The target is a bacterial zinc ABC transporter substrate-binding protein.

Target sequence: MIPHRLAEARMRYLNKHCLMILIVFFISPINIEKVNAAPNGKLKVVTTLPVLKNLAEEIGGDKVQVEALADPHEDPHFVQPRPTLMKRGREADAFIEIGLQLELWTENLINGSGNLKIQKGQPGLIIASTNVPTLELPQSLSREWGDVHPYGNPHIWLDPINAKQITENIANGFKAIDQANAAYYEQRLAAFHHKIDDALFGADLVREIGGSKLTRLARQGKLLEYLKTRNLDDKLGGWLKKAEPLAGLKIISYHKTWVYFAQRFGFTIPLELEEKPGIEPSARHRDRVIETMKAQNIKTILVEQFYKRTAADYIAEQTGARVVVVPIDVGSNASTPTYFDLIDYLIASLLP

Starting minibinder sequence: MWYIPPPNDPDMQKLKRIMEEYLREEGADPKELQRRILELVKKAKDPFKMYYLFMMLKYLERKNGGDVRKAIRNFKRNFGLE

In silico complex, binder last:
């Protein structure tokens, strides 16, 4: 599929209808209502993923009431379109989604809700992936395959540095629709960023260098070199220290979920069990995975908890590998009630 | 403006027919069902939307313990194809 040509055709169609709609909006005195639309109670915030609920609660505190639409035990690409979900969207002051076509169901839900506050381009629609550098952007698109992520891999929250950008996007959205509490949201954002910095780099290093500089260096891939040059590498703590045994490992996964987590913590995924999105591995592909694992001494198969283990168990039996089953979202089990617990759990599960 | 095609969309009706033929055939091969749906996707007016619907069917299959027939019935109810 060639999304550029589809985007151009949709753009021309939307331009005709958007012009009529824009003329109506320019006539109405909407500016004042948008600025002052905050309710007397808590903001009603709806999120797609439970991880976005957890992050929104960190930022919104007691000024928000947050409900996630997706089940933390299920594949977040899919939520069945039900009338009750449209009602939840209709009542929302803000709607938060990852974007990047992770949640393929949200356009119909948002449009079907009739809620003007959360439509595309409105401050009540918060796209968590805004300004996140994306990975696995395809070089070209083809109808012969089934790639559903033409704008990059959407599993961005699995890098804690991206979680900082996600919370900035959430805070900006909350401030835009609830300006009376802007300072509160800013204070909570700063506190959350500091907590992530301590958790990722370790408190000693954050105190000595600062979280913002550490984050820039990590984003640029220059953190370890910087620390070695300054003889500070022994002060590295937190998740990066805990995950040091993962560096240089090769791991097989089921779905293309892990690129952000793998890049952050230093391992690679040479192949996935899922041959194309939604298609279980053929016998030939299973053989290819087995051959790769033996040739590269790969001992771990990572499976998202909502996939069948059948192919992974078969391959593990042939290779001597272990099958590691993990959640991808907050609230999936008793050990993952927060974003911090999710990252802890994922690192611990992968340690050799 | 709807991301999911309406039930009367020609490609949705082709998908409905493929699913109904599968339901009527005793011992129907799930791999042949998949092949036919993917052929429809390749030839669809909007292949991206139809591929999403294929993935939804695969999700429903997993959710129903691998029961393809139950997944098809669930899919048809959810998308107005009964």
């Amino acid at each position: 599929m060639i999304p550029h040509r589809l985007a151009e055709a949709r753009m021309r169609y939307l331009n005709k209808h958007c012009l009529m709609i824009l003329i109506v909006f320019f006539i109405s005195p909407i500016n004042i209502e948008k600025v002052n639309a905050a309710p007397n109670g808590k903001l009603k915030v709806v999120t797609t993923l439970p991880v976005l609920k957890n992050l929104a609660e960190e930022i919104g505190g007691d000024k928000v009431q947050v409900e996630a639409l997706a089940d933390p035990h299920e594949d977040p690409h899919f939520v069945q379109p039900r009338p009750t979900l449209m009602k939840r969207g209709r009542e929302a002051d803000a709607f938060i989604e990852i974007g990047l076509q992770l949640e393929l169901w949200t356009e119909n839900l948002i449009n079907g809700s009739g809620n003007l506050k959360i439509q595309k381009g409105q401050p009540g629609l918060i796209i968590a992936s805004t300004n996140v550098p994306t990975l696995e952007l395809p070089q070209s698109l083809s109808r012969e395959w089934g790639d559903v992520h033409p704008y990059g891999n959407p599993h961005i929250w699995l890098d804690p540095i991206n979680a900082k950008q996600i919370t900035e996007n959430i805070a900006n959205g909350f401030k835009a629709i609830d300006q009376a509490n802007a300072a509160y949201y800013e204070q909570r954002l700063a506190a959350f960023h500091h907590k992530i910095d301590d958790a990722l780099f370790g408190a000693d290093l954050v105190r000595e260098i600062g979280g913002s500089k550490l984050t820039r260096l990590a984003r640029q891939g220059k953190l370890l070199e910087y620390l070695k040059t300054r003889n500070l590498d022994d002060k590295l703590g937190g998740w990066l220290k805990k995950a040091e045994p993962l560096a240089g490992l090769k791991i097989i996964s089921y779905h293309k979920t892990w690129v952000y987590f793998a890049q952050r913590f230093g391992f690679t995924i040479p192949l996935e069990l899922e041959e194309k999105p939604g298609i279980e591995p053929s016998a030939r592909h299973r053989d290819r995975v087995i051959e790769t694992m033996k040739a590269q001494n790969i001992k771990t198969i990572l499976v998202e908890q909502f996939y069948k283990r059948t192919a992974a168990d078969y391959i593990a039996e042939q290779t001597g590998a272990r099958v590691v089953v993990v959640p991808i979202d907050v609230g999936s089990n008793a050990s993952t009630p927060t974003y911090f617990d999710l990252i802890d759990y994922l690192i611990a599960s992968l340690l050799p | 403006m709807w991301y999911i095609p309406p039930p009367n969309d020609p490609d949705m009706q082709k998908l409905k027919r493929i699913m109904e033929e599968y339901l009527r055939e005793e011992g129907a091969d799930p791999k042949e069902l998949q092949r036919r749906i993917l052929e429809l996707v390749k030839k669809a007016k909007d292949p991206f939307k139809m591929y999403y619907l294929f993935m939804m069917l695969k999700y429903l299959e997993r959710k129903n313990g691998g029961d393809v027939r139950k997944a098809i019935r669930n899919f048809k109810r959810n998308f107005g194809l009964e």

All structures and effects on binding described here were computed, and none was measured in an experiment.

## Trial 1: N74M

The first replacement, N74M, lay in the binder's fourth helix, where the asparagine had no steady contact with the target. The variant scored level with the starting design, which remained the current lead. Methionine found no partner either, and the nearby binder residue N78 lost its hydrogen bond to target Q80 at no evident cost.

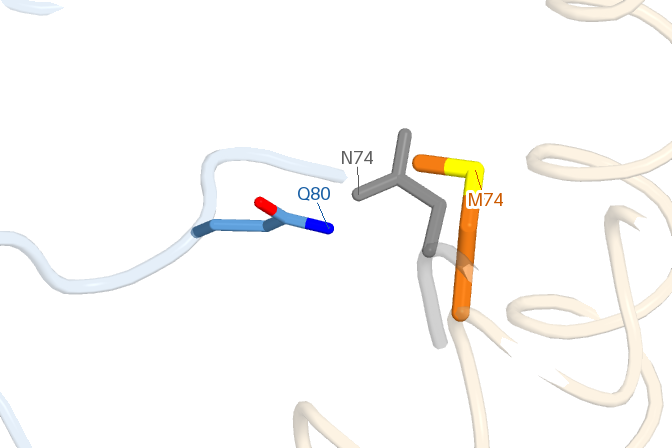
N74M near target Q80, with the old side chain in gray, the new one in orange and target residues in blue. The close-ups each come from a single predicted structure, whose polar contacts are dashed; some don't hold up in repeat predictions, and the text doesn't count them.

## Trial 2: Y51F

Y51, in the binder's third helix, rested against target G146, V148 and P277 and hydrogen-bonded to the backbone of P277. Y51F scored below the current lead, and no reliable binding pose emerged. Phenylalanine keeps the ring but lacks the hydroxyl, so that hydrogen bond probably helped to fix the helix in place.

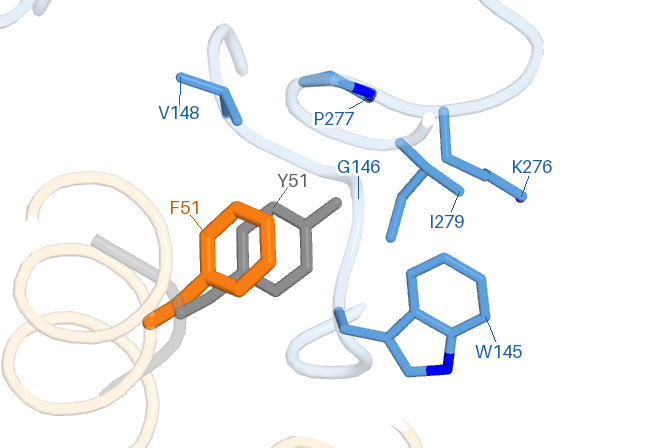
Y51F with target W145, G146, V148, K276, P277 and I279.

## Trial 3: K42M

K42M changed a lysine in the binder's second helix that only grazed target R143. The result fell below the current lead, with the binder's placement left uncertain. So faint a contact does not explain the loss.

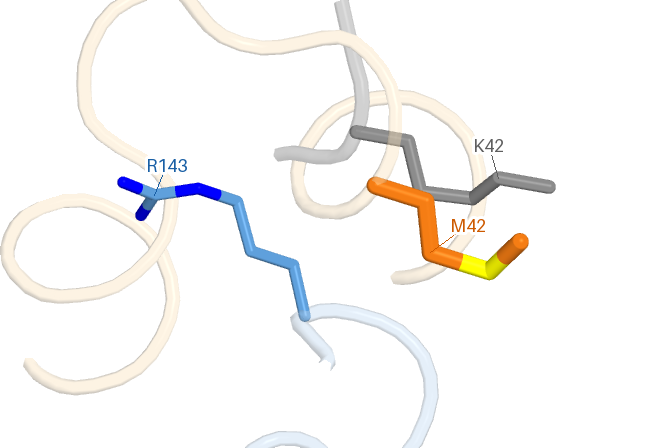
K42M beside target R143.

## Trial 4: F54V

F54V put valine in place of a third-helix phenylalanine that leaned on target I279. This design scored below the current lead and could not be docked with confidence. Valine is also hydrophobic, but it may have been too short to reach the isoleucine, and its branched shape is less suited to a helix.

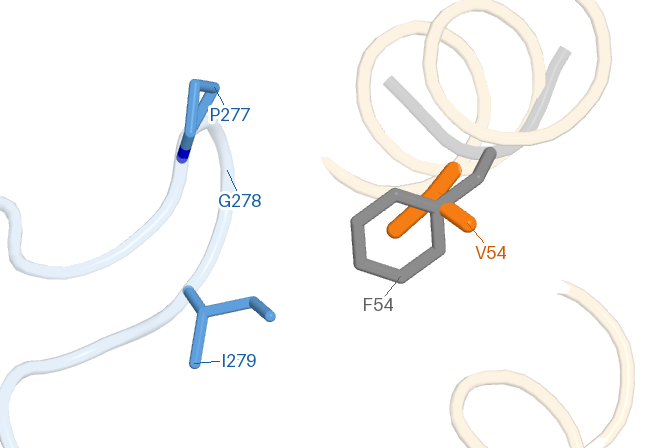
F54V with target P277, G278 and I279.

## Trial 5: K42S/F48D

In K42S/F48D, both original residues had been at the margin of the interface, K42 brushing target R143 and third-helix F48 brushing target V148. The pair scored below the current lead and yielded no dependable pose. Losing the lysine may have been enough, as in trial 3, though placing aspartate near a hydrophobic residue could also have been costly.

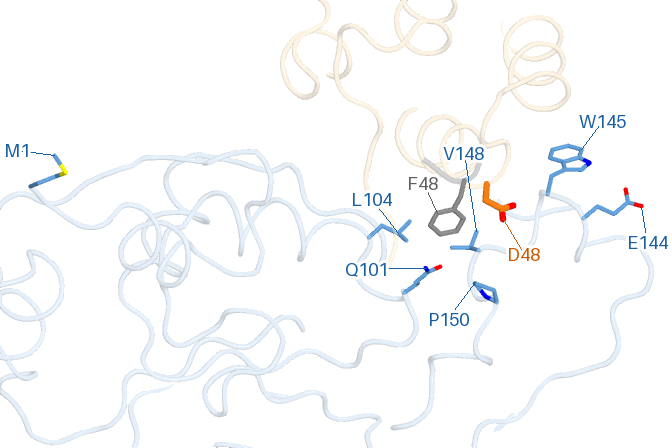
F48D with target M1, Q101, L104, E144, W145, V148 and P150.

## Trial 6: L38R/F54Q

L38R/F54Q altered two binder residues facing target I279, which second-helix L38 touched lightly and F54 more fully. The variant came in below the current lead, without a well-defined complex. A charged and a polar side chain would be poor company for isoleucine. That reading agreed with F54V, although the two replacements were not tested separately.

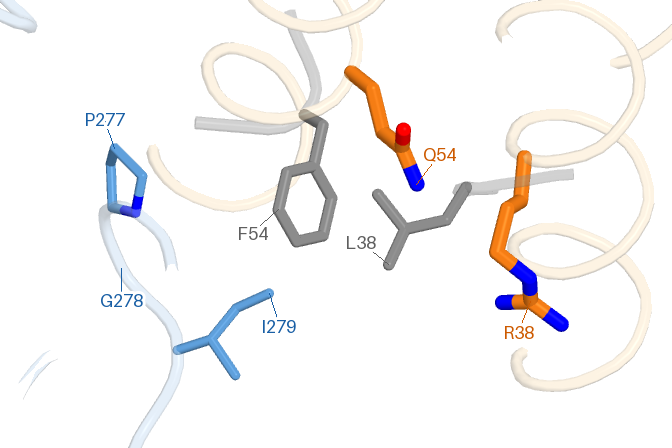
L38R/F54Q with target P277, G278 and I279.

## Trial 7: M55W

M55 sat in the middle of the binder's third helix, against target F78, V148 and P277. M55W scored above the starting design and became the current lead. Tryptophan kept all three partners and added target H77 and H255, suggesting that its broad, rigid ring filled space that methionine had left open. Elsewhere, binder F48 gained contact with target P150, while the hydrogen bond from binder N78 to target Q80 disappeared.

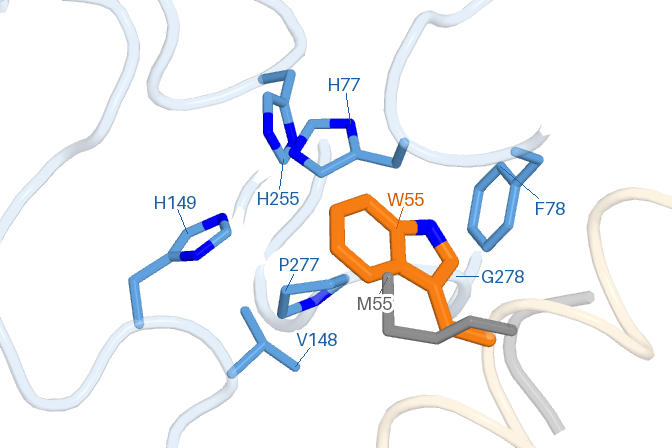
M55W among target H77, F78, V148, H149, H255, P277 and G278.

## Trial 8: N78K

With W55 in place, fourth-helix N78 made only glancing contact with target Q80. The replacement N78K scored below the current lead. Lysine skimmed target V79, Q80 and P81 without settling against any of them. Binder A44 and P47 picked up contacts with target R143, but binder W2 lost a backbone hydrogen bond to target E107, and binder Y51 parted from target W145. The longer side chain may have nudged the binder into a less favorable position.

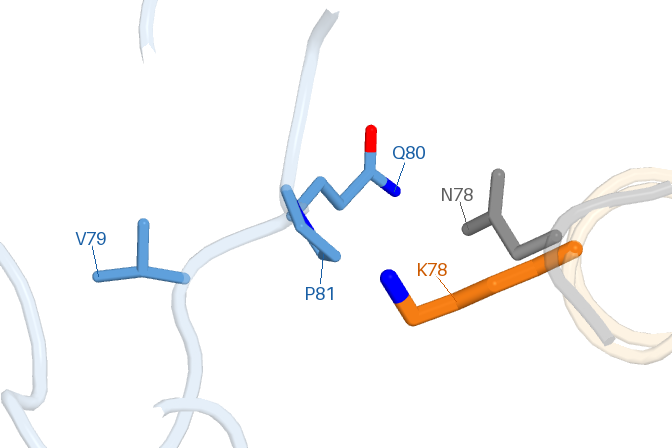
N78K with target V79, Q80 and P81.

## Trial 9: W2Y/F48Q

W2, in the binder's N-terminal loop, lay against target Q101 and L104, with its backbone hydrogen-bonded to E107. Binder F48 now contacted target L141, D147 and P150. W2Y/F48Q scored about the same as the current lead and was not kept. Tyrosine preserved only the backbone bond, glutamine just reached target Q101 and D147, and binder L38 gained contact with target W145. The lost packing seemed dispensable, unless the new contact made up for it.

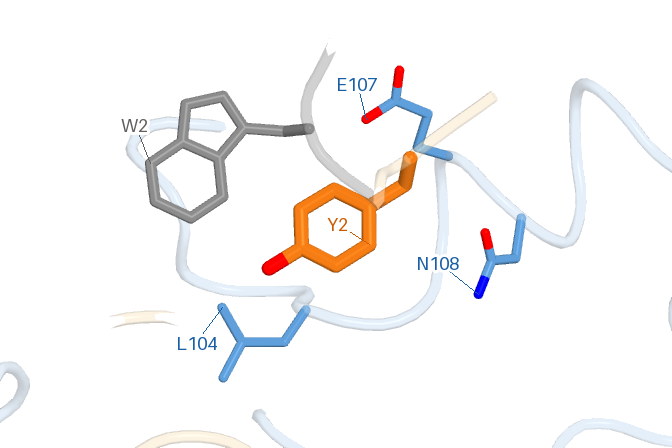
W2Y with target L104, E107 and N108, the old binder laid onto the new pose.

## Trial 10: W55Q

W55Q exchanged the binder tryptophan that nestled among target H77, F78, V148, H255 and P277 for glutamine. It scored far below the current lead, and no credible pose was found. A narrow, polar side chain presumably could not cover this cluster of rings and nonpolar groups.

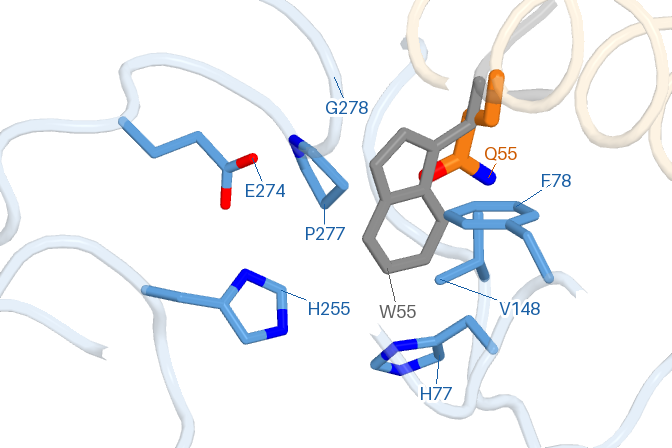
W55Q with target H77, F78, V148, H255, E274, P277 and G278.

## Trial 11: I4Y

I4Y enlarged a residue of the binder's N-terminal loop that had only slight contact with target N108. The score was essentially unchanged, and the current lead stood. Tyrosine grazed target E107 and N108, while binder W2 lost its backbone hydrogen bond to E107. The added ring apparently found little to grip.

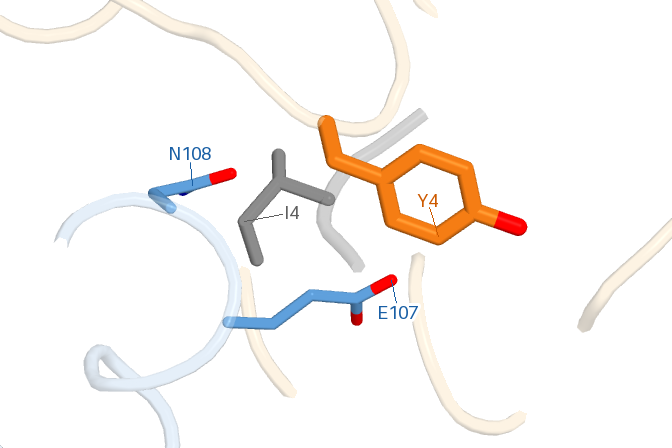
I4Y beside target E107 and N108.

## Trial 12: I4M

The same binder isoleucine, at the edge of target N108, was changed in I4M. This variant scored on a par with the current lead and was set aside. Methionine made no lasting contact, though binder W2 gained packing against target E107. Three different side chains had now served about equally, implying that position 4 contributed little.

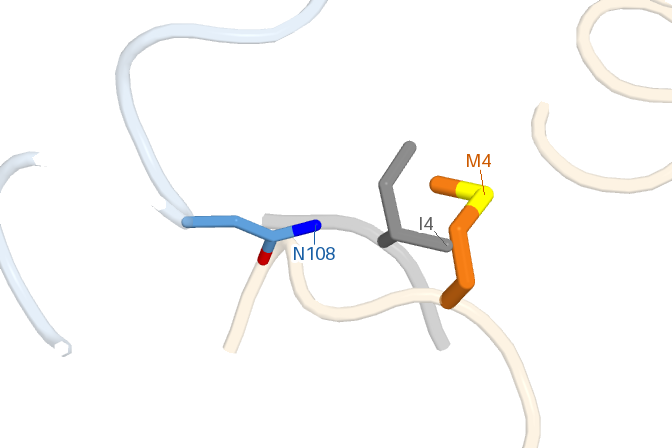
I4M near target N108.

## Trial 13: W55N

W55N placed asparagine where the binder's tryptophan had met target H77, F78, V148, H255 and P277. The design landed far below the current lead, with its binding mode unresolved. Asparagine is even shorter than glutamine and similarly polar. Taken together, the variants at position 55 pointed to a need for hydrophobic bulk, supplied partly by methionine and more fully by tryptophan.

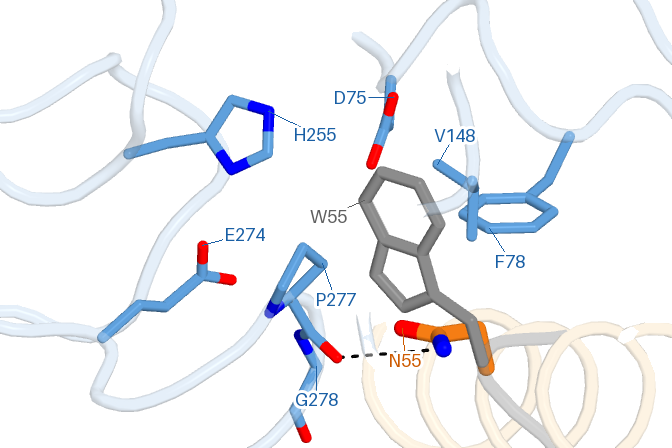
W55N with target D75, F78, V148, H255, E274, P277 and G278.

## Trial 14: P5I/F48P

P5I/F48P removed a proline from the binder's N-terminal loop, where it had no steady target contact, and introduced one in place of F48, which lay against target L141, D147 and P150. The combination scored above the current lead and took its place.

Neither new residue held a contact with the target. Binder W2, however, gave up its backbone hydrogen bond to target E107 and gained packing against P81, M86 and L109. Removing P5 may have freed the loop, and proline can suit the first turn of a helix, where position 48 lay. These explanations were indirect, and neither replacement could be credited alone.

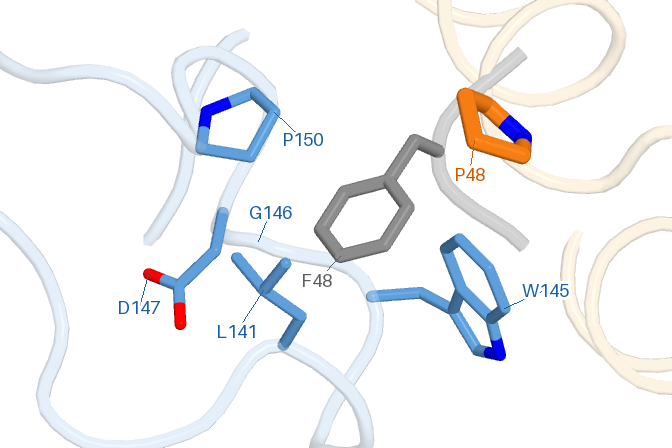
F48P with target L141, W145, G146, D147 and P150.

## Trial 15: M56W

M56, next to W55 in the binder's third helix, touched target F78. With M56W, the design scored above the current lead, and the replacement was kept. Tryptophan retained F78 and extended to target V79, Q80 and W105. Binder W2 lost contact with target M86 and L109, and binder I4 with target W105. Broader packing from the helix probably outweighed what the loop surrendered.

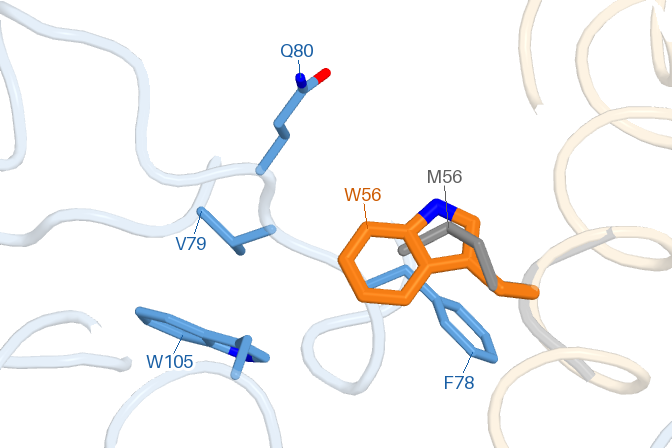
M56W with target F78, V79, Q80 and W105.

## The final design

The best design carried P5I/F48P/M55W/M56W. It scored far above the starting design, and its interface was predicted with confidence.

Final sequence: MWYIIPPNDPDMQKLKRIMEEYLREEGADPKELQRRILELVKKAKDPPKMYYLFWWLKYLERKNGGDVRKAIRNFKRNFGLE

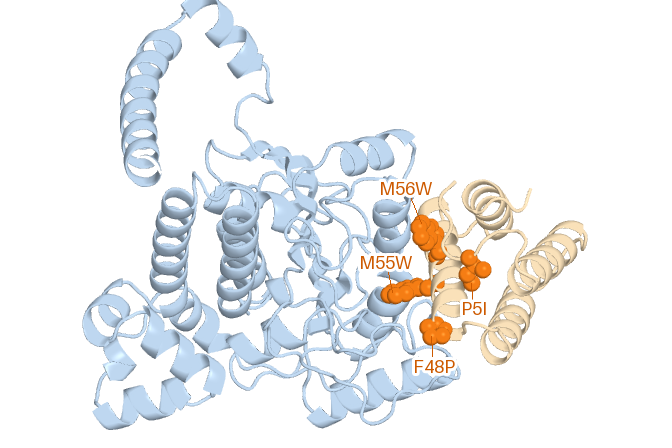
The final complex, with the target in pale blue, the binder in pale orange and the side chains that differ from the start as orange spheres.

## What the target wants

The predictions favored a helix presenting large aromatic side chains to the target's loops. Tryptophan was preferred at binder position 55, facing target H77, F78, V148, H255 and P277, and at 56, facing F78, V79, Q80 and W105. Position 51 called for tyrosine, probably for its hydrogen bond to the backbone of target P277, and position 54 for a sizeable hydrophobe such as phenylalanine against target I279.

Binder Y52 and Y59 also packed against target F78 in the final model, and binder R62 formed a salt bridge with target D75, but none of these was varied. K42 and N78 appeared worth keeping in the binder. In the final model, the former rested on target W145 and the latter hydrogen-bonded to target Q80.

Binder positions 4 and 74 tolerated the replacements tried, and position 48 did not need an aromatic ring. The predictions argued against removing the hydroxyl at 51, shrinking the side chain at 54 and, most strongly, placing a smaller polar residue at 55.